# Fitting a nanobody to a uroporphyrinogen III synthase domain

The surface this nanobody covers is a patchwork of helix, strand and loop, with oily side chains lying among polar groups and exposed backbone. It belongs to a uroporphyrinogen III synthase domain-containing protein from Candidatus Wolfebacteria. All structures and binding effects here are predicted by computation, and none is measured.

Target sequence: MKKLLVVGRIIPQELLERLKGGGVQANVMRFPEQHDFQETLRTFEPDAAVFLWPSGQEETTLQTKLIDDHMKNIPTLVLSPALWQRYAQAEEMDIHIGAISEPRAILEWVHQVCPGHT

Starting nanobody: EVQLVESGGGLVQTGDSLRLSCAASGSNLKNELVAWFRQAPGKQRELVARVDDDDEKTYADFAKVRFTISRDTAKQTVYLQMSSLRPEDTAVYYCAVLKGINQYWGQGTQVTVSS

Structure prediction before any mutation:
Amino acid sequence: MKKLLVVGRIIPQELLERLKGGGVQANVMRFPEQHDFQETLRTFEPDAAVFLWPSGQEETTLQTKLIDDHMKNIPTLVLSPALWQRYAQAEEMDIHIGAISEPRAILEWVHQVCPGHT
Amino acid sequence: EVQLVESGGGLVQTGDSLRLSCAASGSNLKNELVAWFRQAPGKQRELVARVDDDDEKTYADFAKVRFTISRDTAKQTVYLQMSSLRPEDTAVYYCAVLKGINQYWGQGTQVTVSS
Repeated sequence: MKKLLVVGRIIPQELLERLKGGGVQANVMRFPEQHDFQETLRTFEPDAAVFLWPSGQEETTLQTKLIDDHMKNIPTLVLSPALWQRYAQAEEMDIHIGAISEPRAILEWVHQVCPGHT
Repeated sequence: EVQLVESGGGLVQTGDSLRLSCAASGSNLKNELVAWFRQAPGKQRELVARVDDDDEKTYADFAKVRFTISRDTAKQTVYLQMSSLRPEDTAVYYCAVLKGINQYWGQGTQVTVSS
């Protein structure tokens, strides 16, 4: 079963239902502090991560720090137009930028970056 | 599937104006984020201007006064009007589109501003 870390303040219920129905185990973190985030990475061992659109500057700063510090080796989808310029050329990281969080598209992305069952 | 083709670049003089065009195929620009980026030699690619899906525009500081981004959805074209060009505007200019969860880029058009 593929494991997805979902970071965001507001997580659509349809997204969670579609992930579950698509064979993806999701772990949701809304406002993780660095310690809690690091512990979840260690214990959950996600195959991929999705960062949903931040609510204001404080969450944008938090998400940027979490991504920059921890997401070098994990396929990561960032759904924030405000972060486009920062991650447009993140060649050292497996970061994908998107503008919308349609649940079907997110599930398709997970299957694309996590090919096959492992 | 989405293809972006920039045009309108060239060699111009300080103080000139220039309009760049980006023709899109395989994409409807109405509900997508579009942007112009530029990359000077030896530098990282940087945002010039962006138009959000609600037509809100964001400009880099260097572009706020001198450059205007616009979108013509009937022609599926994005424009960058550049005025009062300076040598430091010399770069390859790229059109980019965020469509859903995918990022698409053109191949770029060279703008060279001489003294």

Numbering runs sequentially along each chain, without an antibody numbering scheme. Each round alters the template, meaning the best design so far.

## Round 1

Q: Is predicted binding worse or better with N to W at position 102?

A: Worse. The binder's N102, in CDR3, only grazes target I97, whereas tryptophan reaches target W109 and Q112. Binder I101 also gains contact with target G98. The added contacts do not explain the decline, and the starting design remains the template.

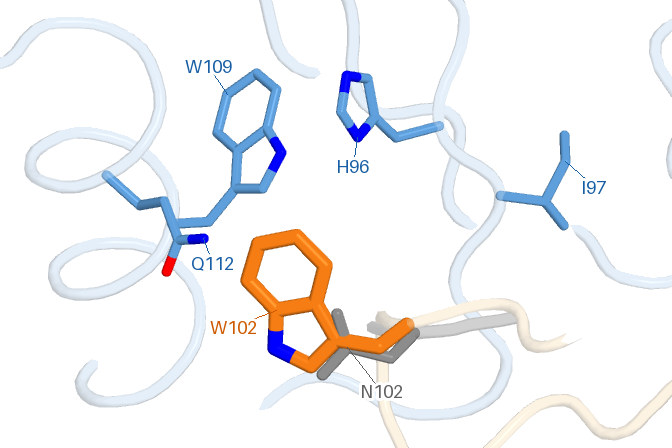
N to W at position 102 near target I97, W109 and Q112, with the old side chain gray, the new one orange and the target's residues blue. Here and below, any dashes link polar atoms that lie close in one sampled model; some don't hold up in repeat predictions, and the text doesn't count them.

## Round 2

Q: Is predicted binding lost with R to L at position 50?

A: Yes, it declines sharply. The binder's R50, in CDR2, hydrogen-bonds to the backbone of target P81 and lies against target W84. With leucine, no reliable complex emerges. Leucine is shorter and cannot donate that bond, which probably matters here.

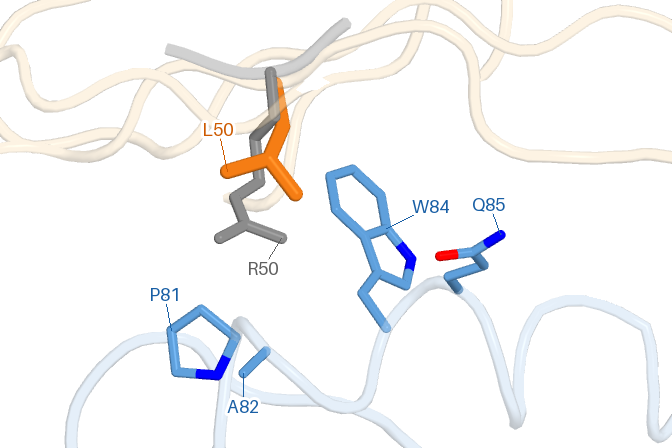
R to L at position 50, with target P81, A82, W84 and Q85.

## Round 3

Q: Would you expect N to H at position 102 to destabilise the complex?

A: No, the complex is likely stabilised. Histidine, like asparagine, only brushes target I97, so the benefit may be indirect. Binder L98 gains contact with target G98, and binder Q103 with target A88 and I97, while binder L33 loses target A99. H102 joins the template.

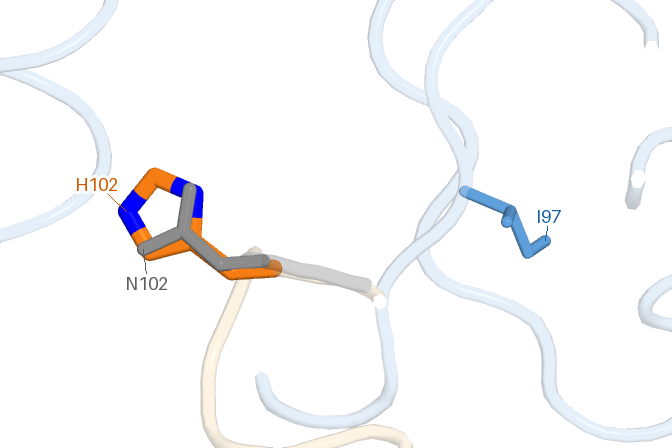
N to H at position 102, beside target I97.

## Round 4

Q: Should I expect L to I at position 98 to boost binding?

A: No, expect a decline. Both side chains at this CDR3 position touch target W84, I97, G98 and A99. However, binder Q103 loses its hydrogen bond to the backbone of target A88 and its packing with target A88 and I97. Isoleucine branches closer to the backbone, which may unsettle the loop. L98 stays.

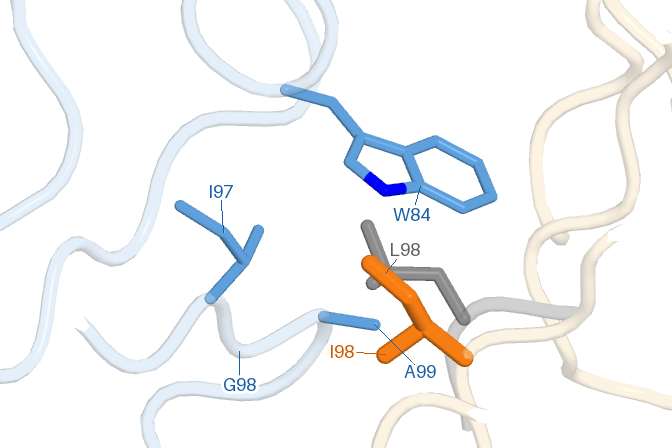
L to I at position 98, among target W84, I97, G98 and A99.

## Round 5

Q: Would G to P at position 100, with Q to D at position 103, likely compromise the binder's hold?

A: Yes, likely severely. In CDR3, binder G100 makes a backbone-to-backbone hydrogen bond with target A99, and binder Q103 hydrogen-bonds to target W84 and A88. The variant cannot be placed reliably. Proline lacks a backbone NH, and aspartate is shorter than glutamine and charged, so either could be responsible.

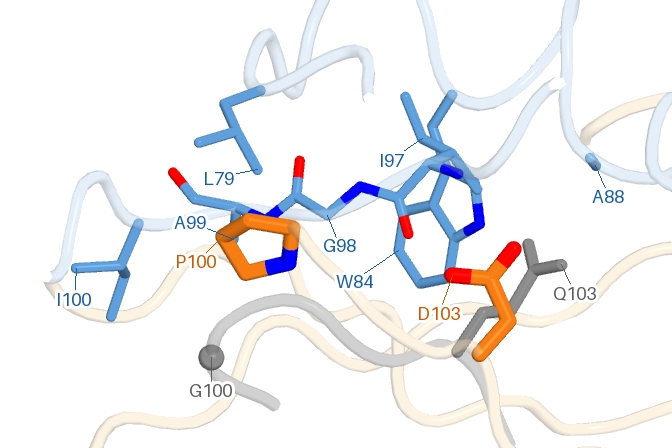
G to P at position 100 and Q to D at position 103, overlaid on the template's pose near target W84, A88 and A99.

## Round 6

Q: Is modelled binding worse or better with A to M at position 96?

A: Much worse. The binder's A96, at the base of CDR3, rests its methyl group against target W84. Methionine yields no trustworthy binding arrangement, probably because the space beside that ring cannot take a long side chain.

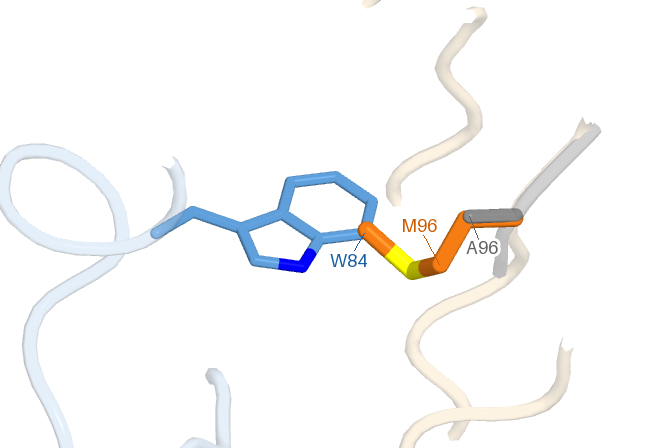
A to M at position 96, overlaid on the template's pose beside target W84.

## Round 7

Q: Is predicted binding lost with A to L at position 96?

A: Yes, it falls steeply. Leucine replaces the same small contact with target W84, and again the binder finds no dependable position. An oily side chain suits tryptophan chemically, so bulk is the likelier problem. A96 is retained.

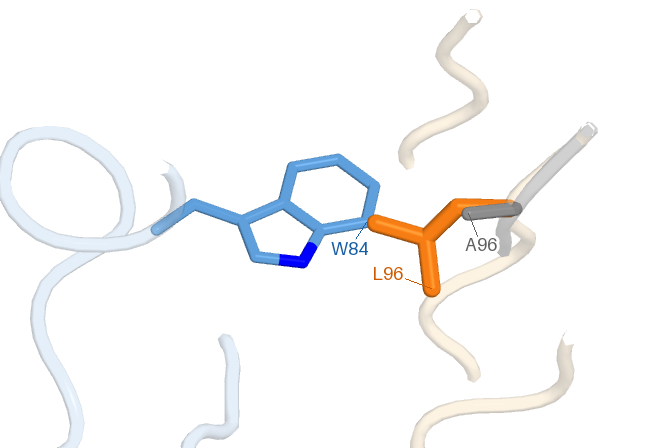
L in place of A at position 96, laid onto the template's pose next to target W84.

## Round 8

Q: Would you expect L to D at position 98 to destabilise the complex?

A: Yes, the complex is likely greatly destabilised. Binder L98 fills a largely nonpolar patch formed by target W84, I97, G98 and A99. With aspartate, the model offers no convincing complex. Burying a negative charge there would probably cost hydration with little in return.

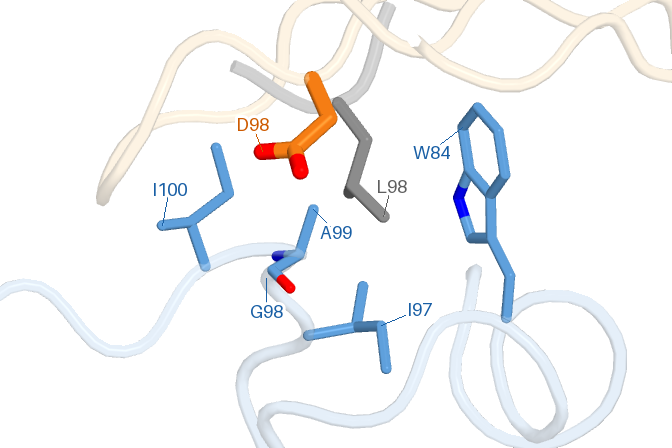
L to D at position 98, overlaid on the template's pose among target W84, I97, G98 and A99.

## Round 9

Q: Should I expect A to R at position 96, with Q to M at position 103, to boost binding?

A: No, expect a large decline. Binder A96 and Q103 both meet target W84 in the template, but this variant has no reliable placement. Arginine may crowd that ring, and methionine cannot reproduce glutamine's hydrogen bonds. Their separate effects are unknown.

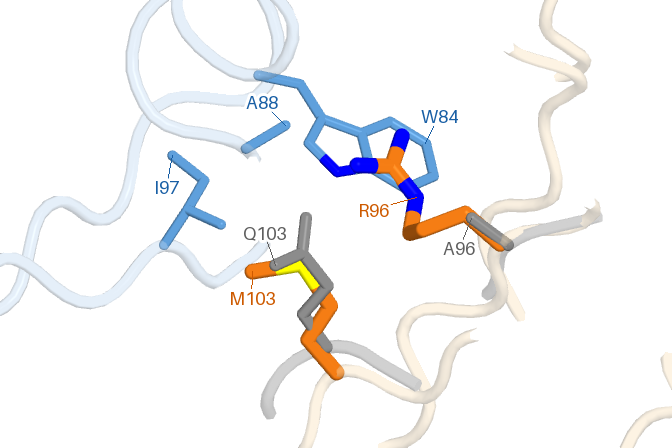
A to R at position 96 and Q to M at position 103, laid onto the template's pose near target W84, A88 and I97.

## Round 10

Q: Would I to W at position 101 likely compromise the binder's hold?

A: Unlikely; the hold probably stays about the same. Binder I101, in CDR3, touches target L77, A105 and W109. Tryptophan gives up L77, adds target I100, E108 and Q112, and hydrogen-bonds to Q112. Meanwhile, binder L98 loses target G98 and binder Q103 loses target I97. Gains and losses may cancel, and the template is unchanged.

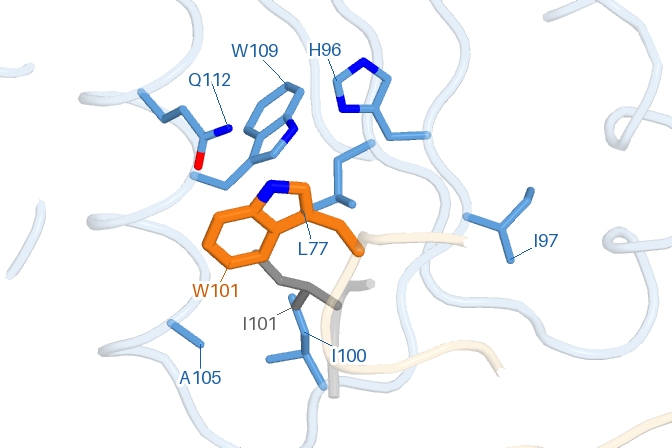
I to W at position 101, with target L77, I100, A105, W109 and Q112.

## Round 11

Q: Is predicted binding worse or better with L to P at position 98?

A: Far worse. Binder L98 spans target W84 and the stretch from I97 to A99, while the proline variant settles into no credible complex. Proline has less reach and restricts the backbone, so both packing and loop shape may suffer.

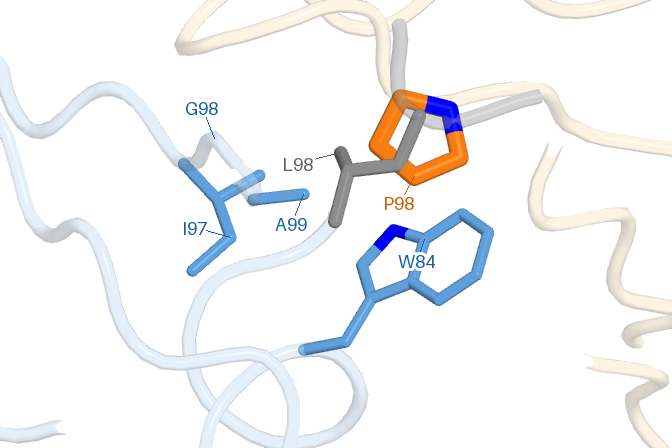
L to P at position 98, overlaid on the template's pose by target W84, I97, G98 and A99.

## Round 12

Q: Is predicted binding lost with L to V at position 33?

A: No, it improves. In CDR1, binder L33 touches target P81, while valine touches both P81 and W84. Binder L47, in the framework, gains a backbone hydrogen bond to target Q85, and binder L98 reaches target P81, though binder F37 loses target A88. The shorter side chain may let the surfaces settle together. V33 is carried forward.

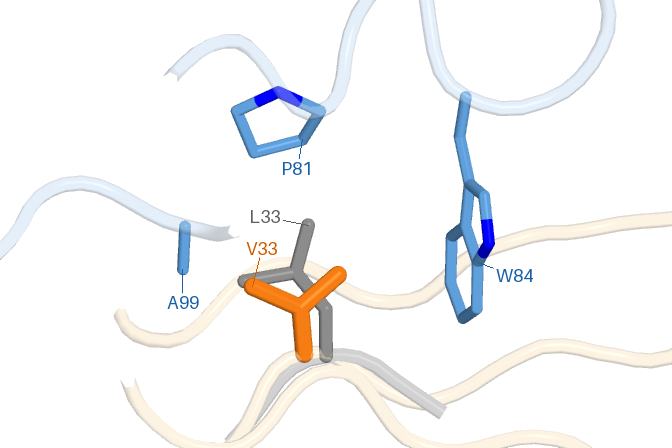
L to V at position 33, near target P81, W84 and A99.

## Round 13

Q: Would you expect G to S at position 100, with I to V at position 101, to destabilise the complex?

A: No, the complex is likely stabilised. Binder S100 keeps glycine's backbone bond with target A99 and adds a backbone hydrogen bond to target S101. Binder I101 touches target L77 and W109 in the current template, and valine also reaches target A105 and I106. Either substitution could supply the gain, and both enter the template.

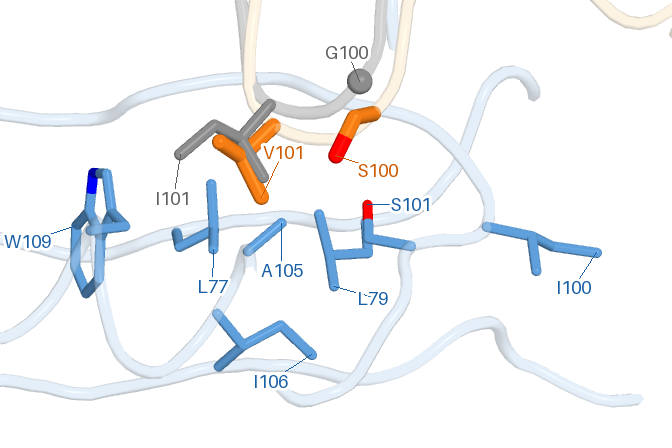
G to S at position 100 and I to V at position 101, with target L77, S101, A105, I106 and W109.

## Round 14

Q: Should I expect V to Y at position 33 to boost binding?

A: No, expect a decline. Tyrosine keeps target P81 and reaches target W53 and A99, but lacks valine's contact with target W84. The backbone bonds from binder L47 to target Q85 and binder S100 to target S101 disappear, although S100 bonds to S101 in another way. The ring may shift how the binder sits.

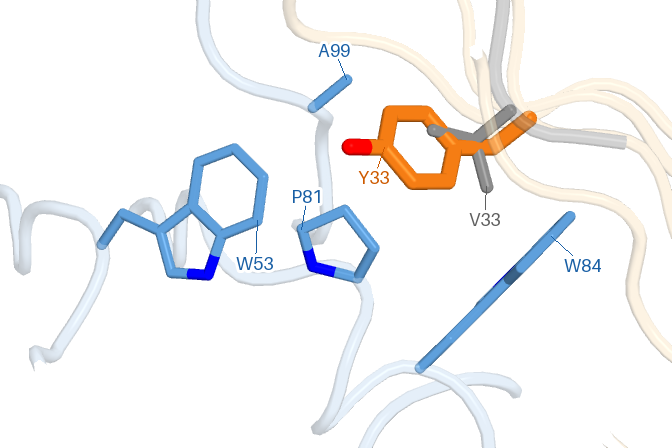
V to Y at position 33, among target W53, P81, W84 and A99.

## Round 15

Q: Would V to M at position 33 likely compromise the binder's hold?

A: Yes, likely by a wide margin. Methionine touches target P81 and W84 just as valine does, but binder L47 again loses its backbone bond to target Q85. The contacts do not explain why the drop is so large. V33 stays.

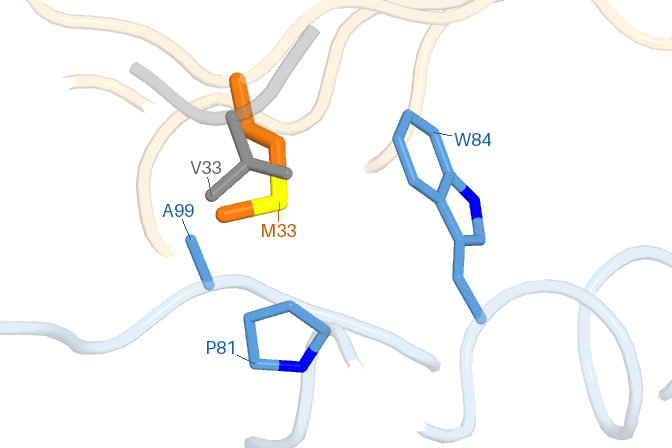
V to M at position 33, beside target P81, W84 and A99.

## Round 16

Q: Is modelled binding worse or better with L to I at position 98 and S to A at position 100?

A: Much worse. Binder I98 trades target P81 for A99. Binder A100 keeps the backbone bond with target A99 and touches target I100, but loses the bond to target S101. The bonds from binder L47 to target Q85 and binder Q103 to target A88 also vanish. This pair alone cannot show which substitution is responsible.

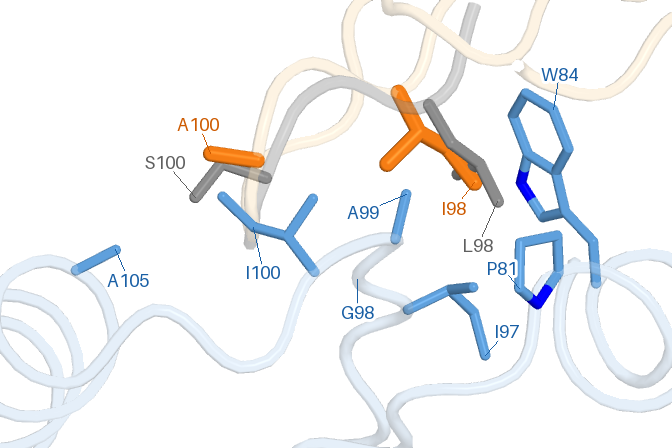
L to I at position 98 and S to A at position 100, near target P81, W84, A99 and I100.

## Round 17

Q: Is predicted binding lost with L to I at position 98 alone, on the current template?

A: Yes, it declines sharply. Isoleucine keeps leucine's partners and adds target A99, yet the bonds from binder L47 to target Q85 and binder Q103 to target A88 again disappear. This substitution suffices for a large predicted loss without A100, probably by disturbing its surroundings.

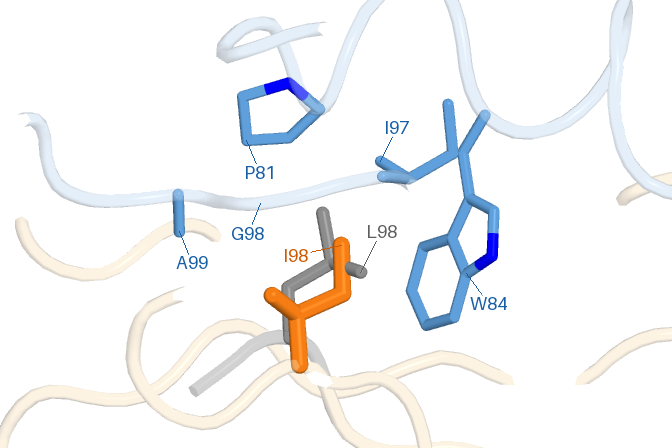
L to I at position 98, with target P81, W84, I97, G98 and A99.

## Round 18

Q: Would you expect V to Y at position 33, with A to T at position 96, to destabilise the complex?

A: Yes, the complex is likely destabilised. Binder Y33 adds target W53 and A99 to valine's partners, binder T96 touches target W84 as alanine does, and binder L47 loses its bond to target Q85. Tyrosine alone also brings a predicted decline, so threonine's share is unclear, though it is small enough to preserve a plausible complex.

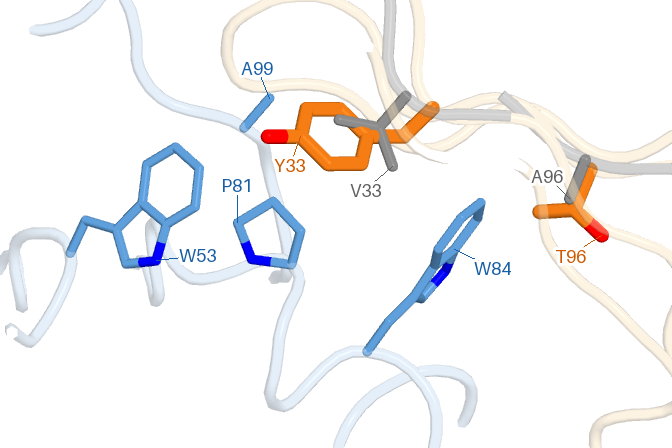
V to Y at position 33 and A to T at position 96, near target W53, P81, W84 and A99.

## Round 19

Q: Should I expect L to P at position 98, with V to I at position 101, to boost binding?

A: No, expect a steep decline. Binder L98 contacts the patch around target W84, and binder V101 the patch around target W109, but the variant gives no dependable structure of the complex. Proline is the likelier cause, since it has this effect alone in round 11, while earlier templates accommodate I101.

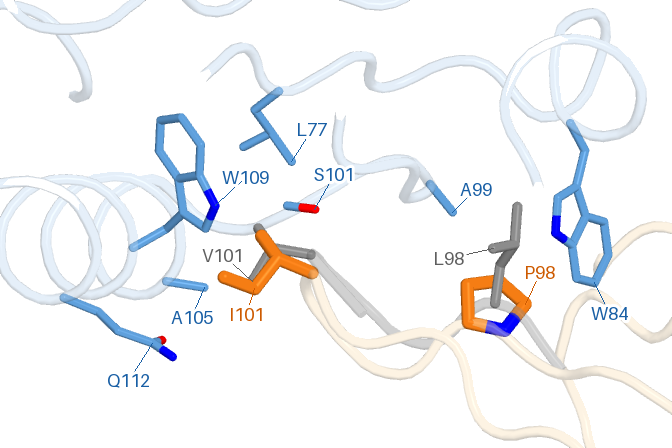
L to P at position 98 and V to I at position 101, overlaid on the template's pose near target L77, W84, A99 and W109.

## What this target wants from a binder

The best design is the template from round 13, carrying V33, S100, V101 and H102. Its predicted binding is far better than that of the starting nanobody, and its interface is modelled with confidence.

Final nanobody: EVQLVESGGGLVQTGDSLRLSCAASGSNLKNEVVAWFRQAPGKQRELVARVDDDDEKTYADFAKVRFTISRDTAKQTVYLQMSSLRPEDTAVYYCAVLKSVHQYWGQGTQVTVSS

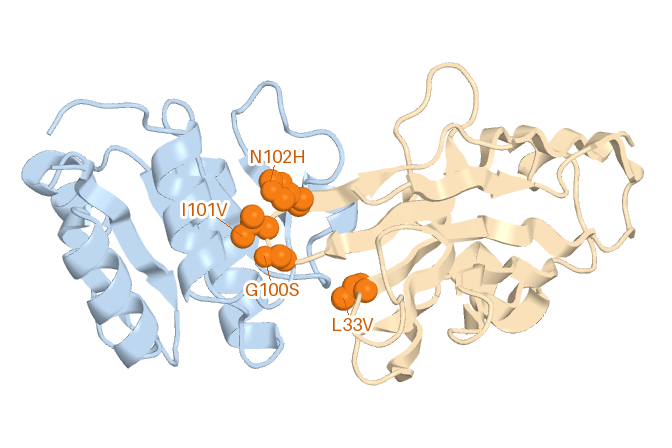
The whole final complex, with the target pale blue, the binder pale orange and the side chains that differ from the start as orange spheres.

The predictions favor a close, mostly nonpolar fit around target W84, supplied by binder V33, A35, F37, R50, A96 and L98. Position 96 does best kept small, position 33 favors compact valine, and position 98 favors leucine, even over its isomer.

They also favor keeping the hydrogen bonds around that core: binder R50 to target P81, binder Q103 to target W84 and A88, and binder S100 to target A99 and S101. Framework residues R45 and L47, which are not varied, add backbone bonds to target Q89 and Q85 respectively.

The patch around target L77, A105, I106 and W109 appears more forgiving. It accepts hydrophobic side chains of different sizes at binder position 101, with valine favored in combination with S100. Next door, histidine is preferred at position 102 despite little direct contact.

The predictions argue against bulk at binder position 96, leucine at 50, tyrosine or methionine at 33, tryptophan at 102, and isoleucine, aspartate or proline at 98. On this surface, reaching more target residues is not enough to improve predicted binding, and a substitution needs to preserve the fit of the residues around it.